# Reading an Antibody Interface with HPr

The target is the bacterial phosphocarrier protein HPr: MIETKIKIINKLGLHARASAKFVSTTSRFQSHIEVIKDSQTVNGKSIMGVMMLAANKGCELTLRIEGPDEVEMEKAVVDLINNCFGEPE

The starting binder is an antibody Fv: VH: EVQLVQSGAEVKKPGESLKISCKGSGYDFEYYSIGWVRQMPGKGLEWMGIIWIHMDYTIYSPSFQGQVTISADKSITTAYLQWSSLKASDTAMYYCARLPTYYNPDSLHWGQGTLVTVSS VL: DIVMTQTPLSSPVTLGQPASISCRSSQSVKTFSGTTYFYWLQQRPGQPPRLLIYEASKRVSGVPDRFSGSGAGTDFTLKISRVEAEDVGVYYCMQSMRFPYTFGGGTKVEIK

Folding the sequences together gives this model.
């Protein structure tokens, strides 16, 4: 199991397009993922769950990942977030 | 229909290089990871390594690290297994396999195999 | 590495009779969220492996219902209720809970 903290850095945060891209990325892997903001925990493969976090720019998330490809999923998700979900800002 | 078509059988001498291929069709090639499995004559199966195509990222089982190179070319939907210098002990059947995803947990598909024979 | 121990090594079976194959993993292959990364594969003579059972007990579409998987944690069983001639081959258990993914040693099913 991997537990990683990461900060949201894109201007719009986890809005609908970013959340869809997040879930599209996590869905390519077999591993399970939870996304934790403050005391709220959601399924990182649920677009509704991820959107309900309402994570804005500057929020710190904890990613909890477990499964066959947990290392590779963490890498992909961390890279996606750090690349602003492919948004220019 | 998901298909993994491997390159044909190879007869090689020790010390020669070799690159065998696995062409995927009937699916989004970048969406899935591809693994390679060795089966020595009369023996069981062993995972060699896995490539996540969309990441261009490869991991190797410890006994194969440094022994082979796994790669892919997205433009022709093809994964590769490569040796720089073959040994007689590399004589085996080699399979590529498309690994499952979260939404496709039953989707483990295999190529037909490539027999590699290495002898003096 | 997770060691997969498969028994028996050989299972000669009279046509139409049941066969039972056991596999034990050295560690749990189930996540805290409840997913079991355990598989049964069939390899007919001269053919590539074929996935029969995923998540320990779920049949892949097109696999006959005479094949059934059971077990949880570390002890797993594949049963063939009535062995047919086409069931001849080597059966492997496999785990994908932790890399390197590993197979059992195989069980040869043959008609006696």
């Amino acid at each position: 199991m991997i537990e990683t903290k990461i900060k949201i850095i894109n201007k719009l945060g986890l809005h609908a397009r970013a959340s869809a891209k997040f879930v599209s990325t996590t869905s390519r892997f077999q591993s399970h993922i939870e996304v934790i903001k403050d005391s709220q925990t959601v399924n990182g493969k649920s677009i509704m769950g991820v959107m309900m976090l309402a994570a804005n720019k500057g929020c710190e998330l904890t990613l909890r990942i477990e499964g066959p490809d947990e290392v590779e999923m963490e890498k992909a998700v961390v890279d996606l977030i750090n690349n602003c979900f492919g948004e220019p800002e | 229909e998901v298909q993994l078509v491997q390159s044909g059988a190879e007869v090689k001498k020790p010390g020669e290089s070799l690159k065998i291929s696995c062409k995927g069709s009937g699916y989004d090639f970048e969406y899935y990871s591809i693994g390679w499995v060795r089966q020595m004559p009369g023996k069981g199966l062993e995972w060699m390594g896995i490539i996540w195509i969309h990441m261009d990222y490869t991991i190797y089982s410890p006994s194969f690290q440094g022994q082979v190179t796994i790669s892919a070319d997205k433009s022709i939907t093809t994964a590769y297994l490569q040796w720089s210098s073959l040994k007689a002990s590399d004589t085996a059947m080699y399979y590529c396999a498309r690994l499952p995803t979260y939404y496709n947990p039953d989707s483990l598909h295999w190529g037909q195999g490539t027999l590699v024979t290495v002898s003096s | 590495d997770i060691v997969m121990t498969q028994t028996p090594l050989s299972s000669p079976v009279t046509l139409g009779q049941p066969a039972s194959i056991s596999c034990r993993s050295s560690q749990s292959v189930k996540t805290f969220s409840g997913t079991t990364y355990f598989y049964w594969l069939q390899q007919r003579p001269g053919q590539p492996p074929r996935l029969l059972i995923y998540e320990a007990s779920k049949r892949v579409s097109g696999v006959p219902d005479r094949f059934s998987g059971s077990g949880a944690g570390t002890d797993f069983t594949l049963k063939i209720s009535r062995v047919e001639a086409e069931d001849v081959g080597v059966y492997y258990c496999m785990q994908s809970m932790r890399f390197p993914y590993t197979f059992g040693g195989g069980t040869k099913v043959e008609i006696k």

HC and LC mark the binder's heavy and light chains, each numbered sequentially. The HC covers target S27 and R28 on one helix, the following loop residues F29 and Q30, and E72, K75 and A76 on another helix. The LC meets target Q30, strand residues H32 and E66, and loop residue P68.

All structures here are computed, so every effect on binding is a prediction rather than a measurement. Each round edits the running best, initially the starting binder.

## Round 1

What happens to binding when the LC carries Y to N at position 37?

Prediction: Binding probably deteriorates. LC Y37 hydrogen-bonds to the target's Q30 backbone and rests against P68. Asparagine may be too short to do both, though the variant cannot be placed reliably. Tyrosine stays.

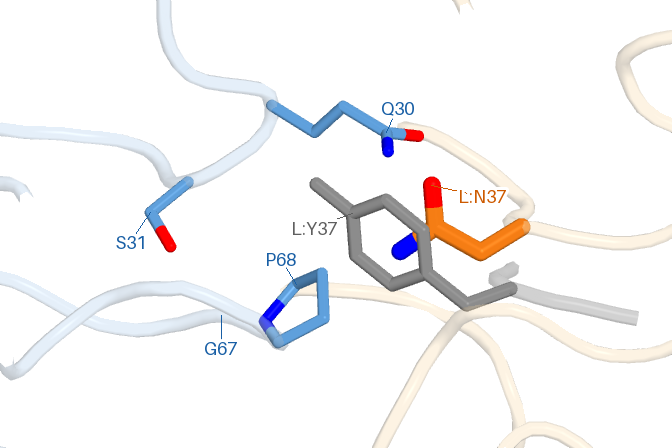
LC Y to N at position 37, with the old side chain gray, the new one orange, and target Q30, S31, G67 and P68 blue. These views use one predicted model apiece and draw its polar contacts as dashes; only those that persist from model to model count as bonds in the text.

## Round 2

Does H to F at HC position 54 weaken or strengthen binding?

Prediction: It strengthens binding greatly. HC H54 touches target R28 and F29; phenylalanine keeps both and adds T25. Its larger, nonpolar ring plausibly fits better against F29 and the hydrocarbon stem of R28. This becomes the running best.

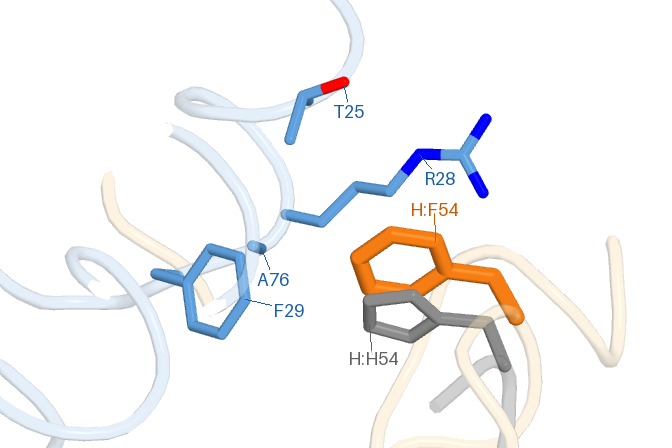
HC H to F at position 54, beside target T25, R28 and F29.

## Round 3

How does Y to M at LC position 37 change binding?

Prediction: It erodes binding sharply. Methionine offers neither a flat ring for target P68 nor a hydroxyl for the Q30 backbone. That may explain the loss, but its own contacts are uncertain. The edit is dropped.

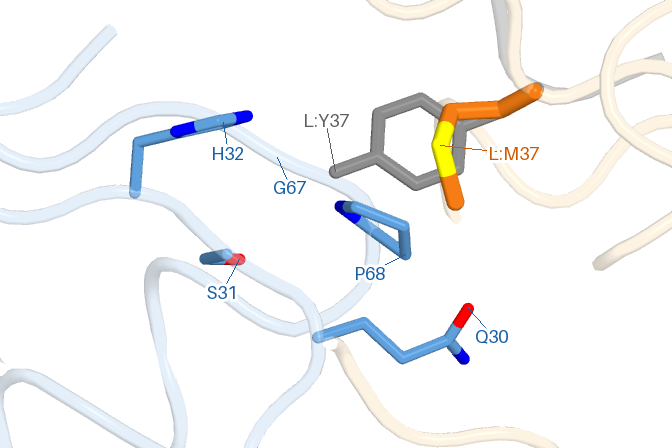
LC Y to M at position 37, overlaid on the earlier pose near target Q30 and P68.

## Round 4

What happens when the HC carries P to L at position 100?

Prediction: Binding probably worsens. Both residues lie against target Q30, so the contacts do not explain the difference. Proline's rigid backbone may help shape this HC loop, and it is retained.

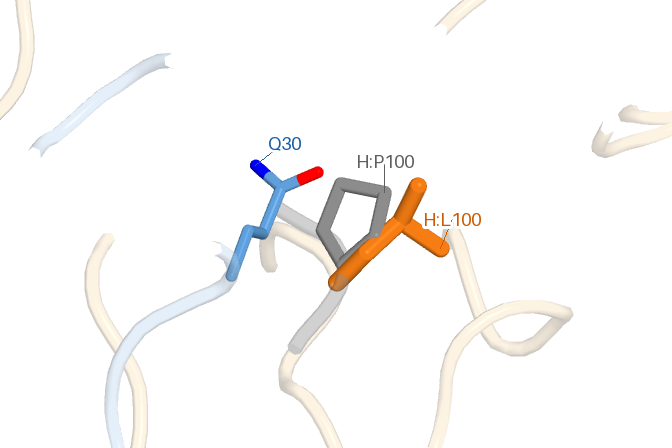
HC P to L at position 100, beside target Q30.

## Round 5

Do F to Y at LC position 32 and Y to N at LC position 39 weaken or strengthen binding?

Prediction: Together they weaken it. LC Y32 keeps the backbone hydrogen bond to target E66 but loses the packing there, and LC N39 gives up a faint touch on target Q30. HC contacts with target T25, S27 and A76 also disappear. Neither edit can be blamed alone, and neither is kept.

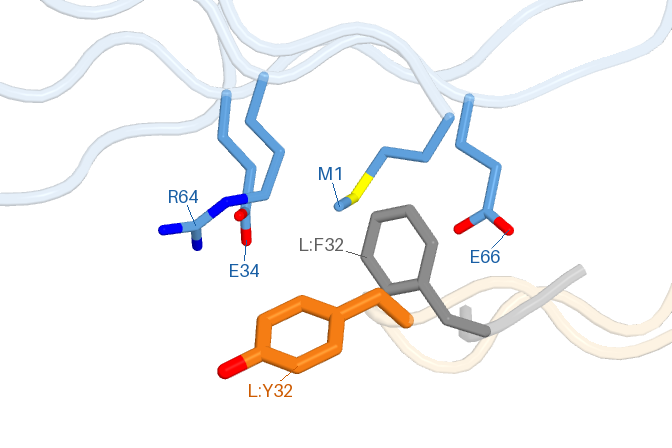
LC F to Y at position 32, near target E34, R64 and E66.

## Round 6

How does T to K at LC position 35 change binding?

Prediction: It leaves binding about as is. LC T35 hydrogen-bonds to target H32, whereas lysine finds no lasting partner. That bond seems to contribute little, perhaps because water can replace it. The running best stands.

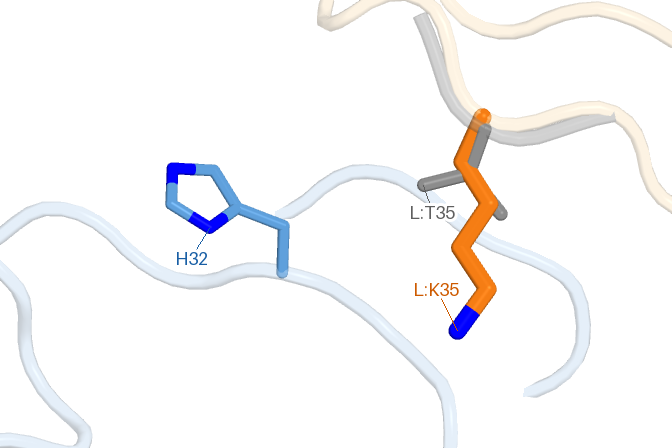
LC T to K at position 35, near target H32.

## Round 7

What happens when the HC carries W to R at position 52?

Prediction: Binding probably deteriorates badly. HC W52 spans target F29, D69 and E72, while arginine contacts only E72, forming a salt bridge. Elsewhere, the LC gains contacts with target Q30, R64 and P68, and the HC loses some with T25, S27 and A76. A charge pair apparently cannot replace the broad indole surface. Tryptophan stays.

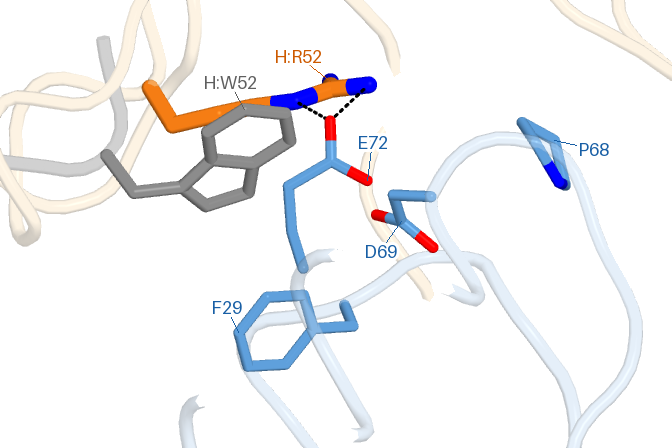
HC W to R at position 52, among target F29, D69 and E72.

## Round 8

Do F to Y at HC position 54 and I to H at HC position 59 weaken or strengthen binding?

Prediction: They weaken it greatly. Beforehand, HC F54 meets target T25, R28 and F29, and HC I59 meets target E72. Both edits add polarity where nonpolar side chains sit, a possible cause, but no dependable pose emerges to check it. Both are discarded.

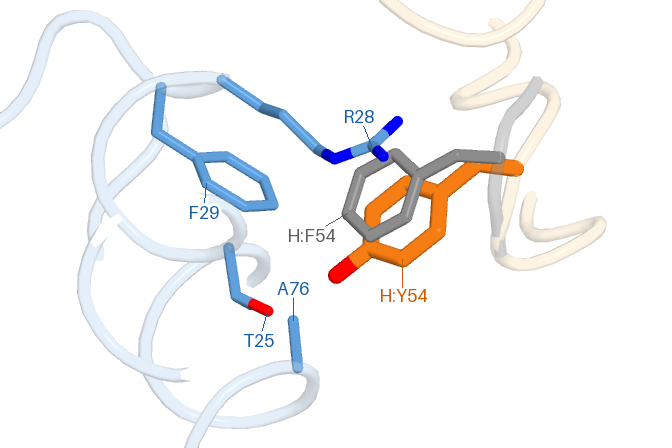
HC F to Y at position 54, near target T25, R28 and F29.

## Round 9

How do F to L at LC position 38 and S to I at LC position 96 change binding?

Prediction: They boost it. LC position 38 has no stable target contact either way, and LC position 96 only grazes target Q30 and P68 before and after. The contacts leave the gain unexplained; altered packing within the binder is one possibility. The pair joins the running best.

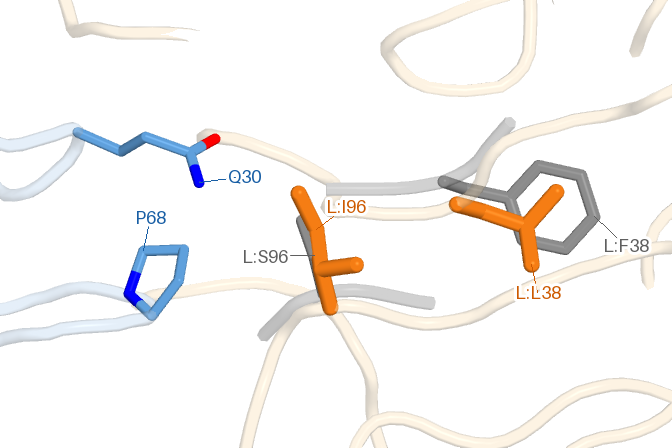
LC S to I at position 96 and F to L at position 38, with target Q30 and P68.

## Round 10

What happens when the LC carries Y to A at position 37?

Prediction: Binding probably falls steeply. In the running best, LC Y37 simply leans on target P68. Aromatic rings pack well against proline, and a methyl group likely cannot fill that space, although the variant's placement is uncertain. Tyrosine remains.

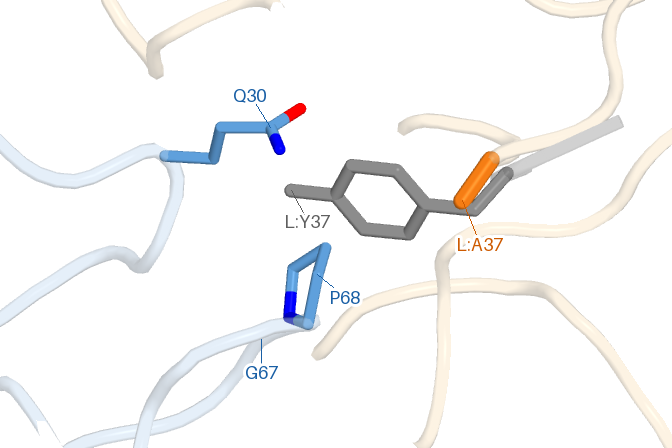
LC Y to A at position 37, overlaid on the earlier pose near target Q30, G67 and P68.

## Round 11

Do Y to K at HC position 31 and Y to L at LC position 37 weaken or strengthen binding?

Prediction: They weaken it severely. HC Y31 hydrogen-bonds to target S27 and lies along R28; lysine loses those bonds and only brushes R28, whose like charge may repel it. LC L37 still reaches target P68, but without a ring. Either edit could be costly, and both are dropped.

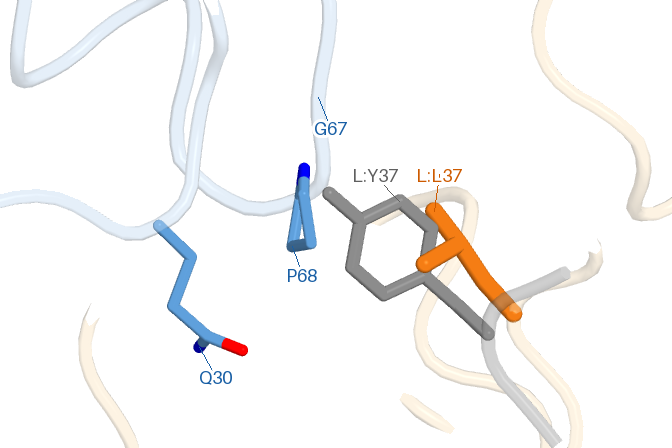
LC Y to L at position 37, beside target Q30, G67 and P68.

## Round 12

How does T to D at LC position 31 change binding?

Prediction: Binding stays roughly level. Both residues contact target E66, despite aspartate's negative charge. New LC contacts with target E34, R64 and E66 may offset a lost hydrogen bond from HC Y31 to target S27. Threonine is kept.

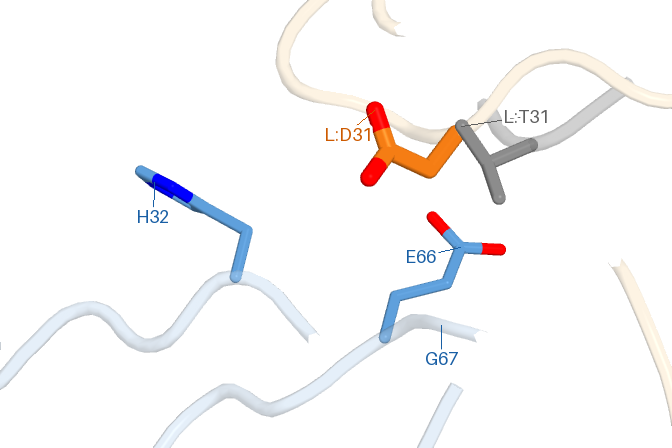
LC T to D at position 31, near target H32, E66 and G67.

## Round 13

What happens with W to Y at HC position 52 and M to F at LC position 97?

Prediction: Binding probably deteriorates greatly. HC Y52 holds target F29 and E72 but loses D69, while either residue at LC position 97 only skims target G67 and P68. The smaller HC ring is a plausible cause, though the pairing prevents a firm assignment. Neither edit is kept.

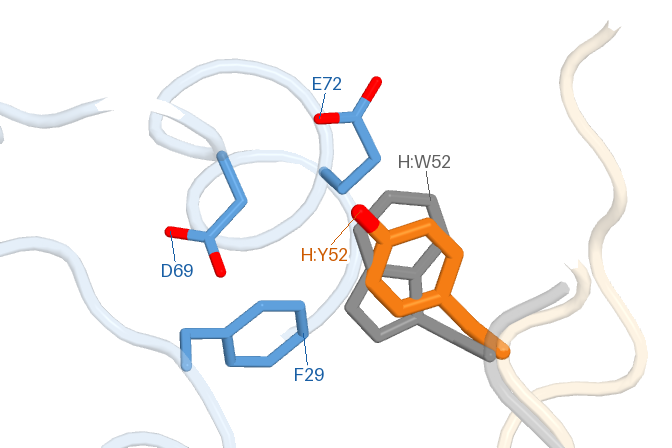
HC W to Y at position 52, among target F29, D69 and E72.

## Round 14

Does T to L at HC position 101 weaken or strengthen binding?

Prediction: It strengthens binding. HC T101 touches only target R28, whereas leucine also reaches F29, probably burying more nonpolar surface. HC E30 gains a salt bridge to target R28, and HC Y31 trades its hydrogen bonds with target S27 for packing. This becomes the running best.

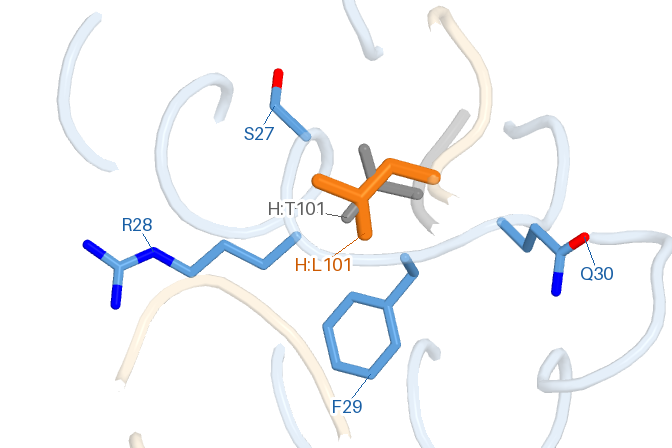
HC T to L at position 101, beside target S27, R28, F29 and Q30.

## Round 15

How do F to M at HC position 54 and Y to F at HC position 103 change binding?

Prediction: They erode it heavily. One edit removes the ring against target R28 and F29; the other takes a hydroxyl from the residue against target K45. Either loss may matter, and the modeled complex is too uncertain to show new contacts. The running best stands.

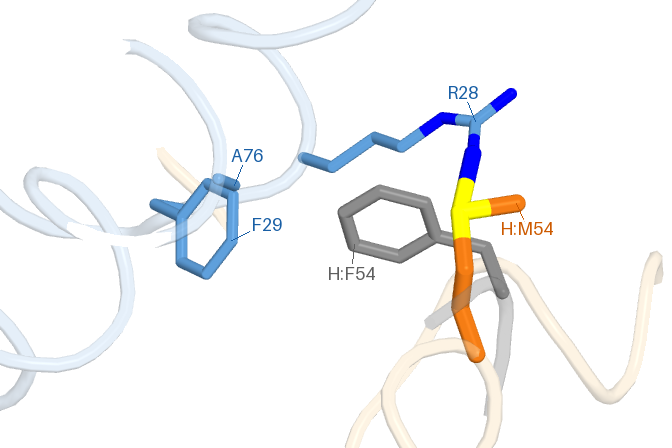
HC F to M at position 54, near target R28, F29 and A76.

## Round 16

What happens when the HC carries P to H at position 100?

Prediction: Binding probably deteriorates sharply. HC P100 sits against target Q30, and the histidine variant has no trustworthy pose. Taken with leucine's result, this suggests a need for a compact, rigid residue. Proline stays.

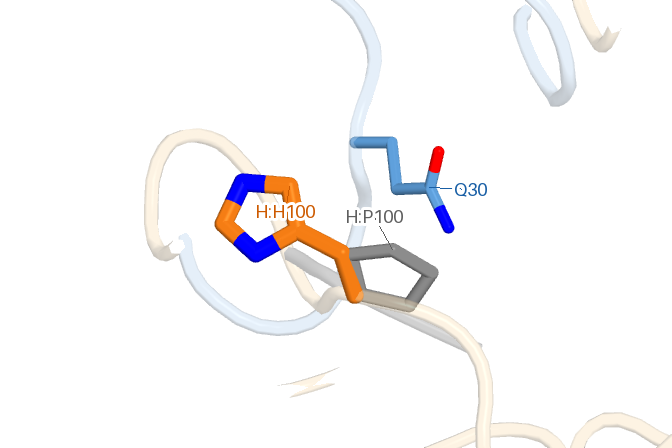
HC P to H at position 100, near target Q30.

## What does HPr want from a binder?

The overall best carries H to F at position 54 and T to L at position 101 in the HC, plus F to L at position 38 and S to I at position 96 in the LC. It is predicted to bind far better than the start, through a confidently modeled interface.

Its sequence is: VH: EVQLVQSGAEVKKPGESLKISCKGSGYDFEYYSIGWVRQMPGKGLEWMGIIWIFMDYTIYSPSFQGQVTISADKSITTAYLQWSSLKASDTAMYYCARLPLYYNPDSLHWGQGTLVTVSS VL: DIVMTQTPLSSPVTLGQPASISCRSSQSVKTFSGTTYLYWLQQRPGQPPRLLIYEASKRVSGVPDRFSGSGAGTDFTLKISRVEAEDVGVYYCMQIMRFPYTFGGGTKVEIK

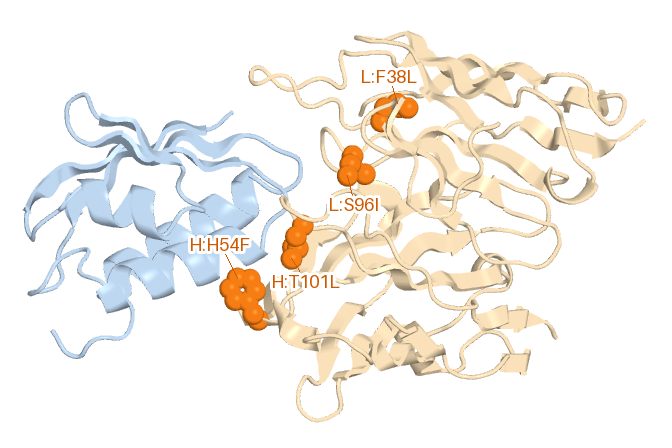
The final complex, with the target pale blue, the binder pale orange, and side chains that differ from the start as orange spheres.

The predictions favor broad, nonpolar cover around target R28 and F29: phenylalanine at HC 54, leucine at HC 101, and tryptophan at HC 52, which extends to target D69 and E72. They also favor compact HC P100 against target Q30 and aromatic LC Y37 against target P68. LC L38 and I96 are supported only as a pair.

Around this core, HC Y31 lies on target S27 and R28, HC M55, Y57 and I59 cover the target's E72 helix, and HC Y102 and LC F32 make backbone hydrogen bonds to target F29 and E66, respectively. None of these is tested alone.

The predictions argue against removing the ring at LC 37, adding bulk at HC 100, or trading the indole at HC 52 for a salt bridge. The charges tried at LC 31 and 35 are tolerated but bring no predicted gain.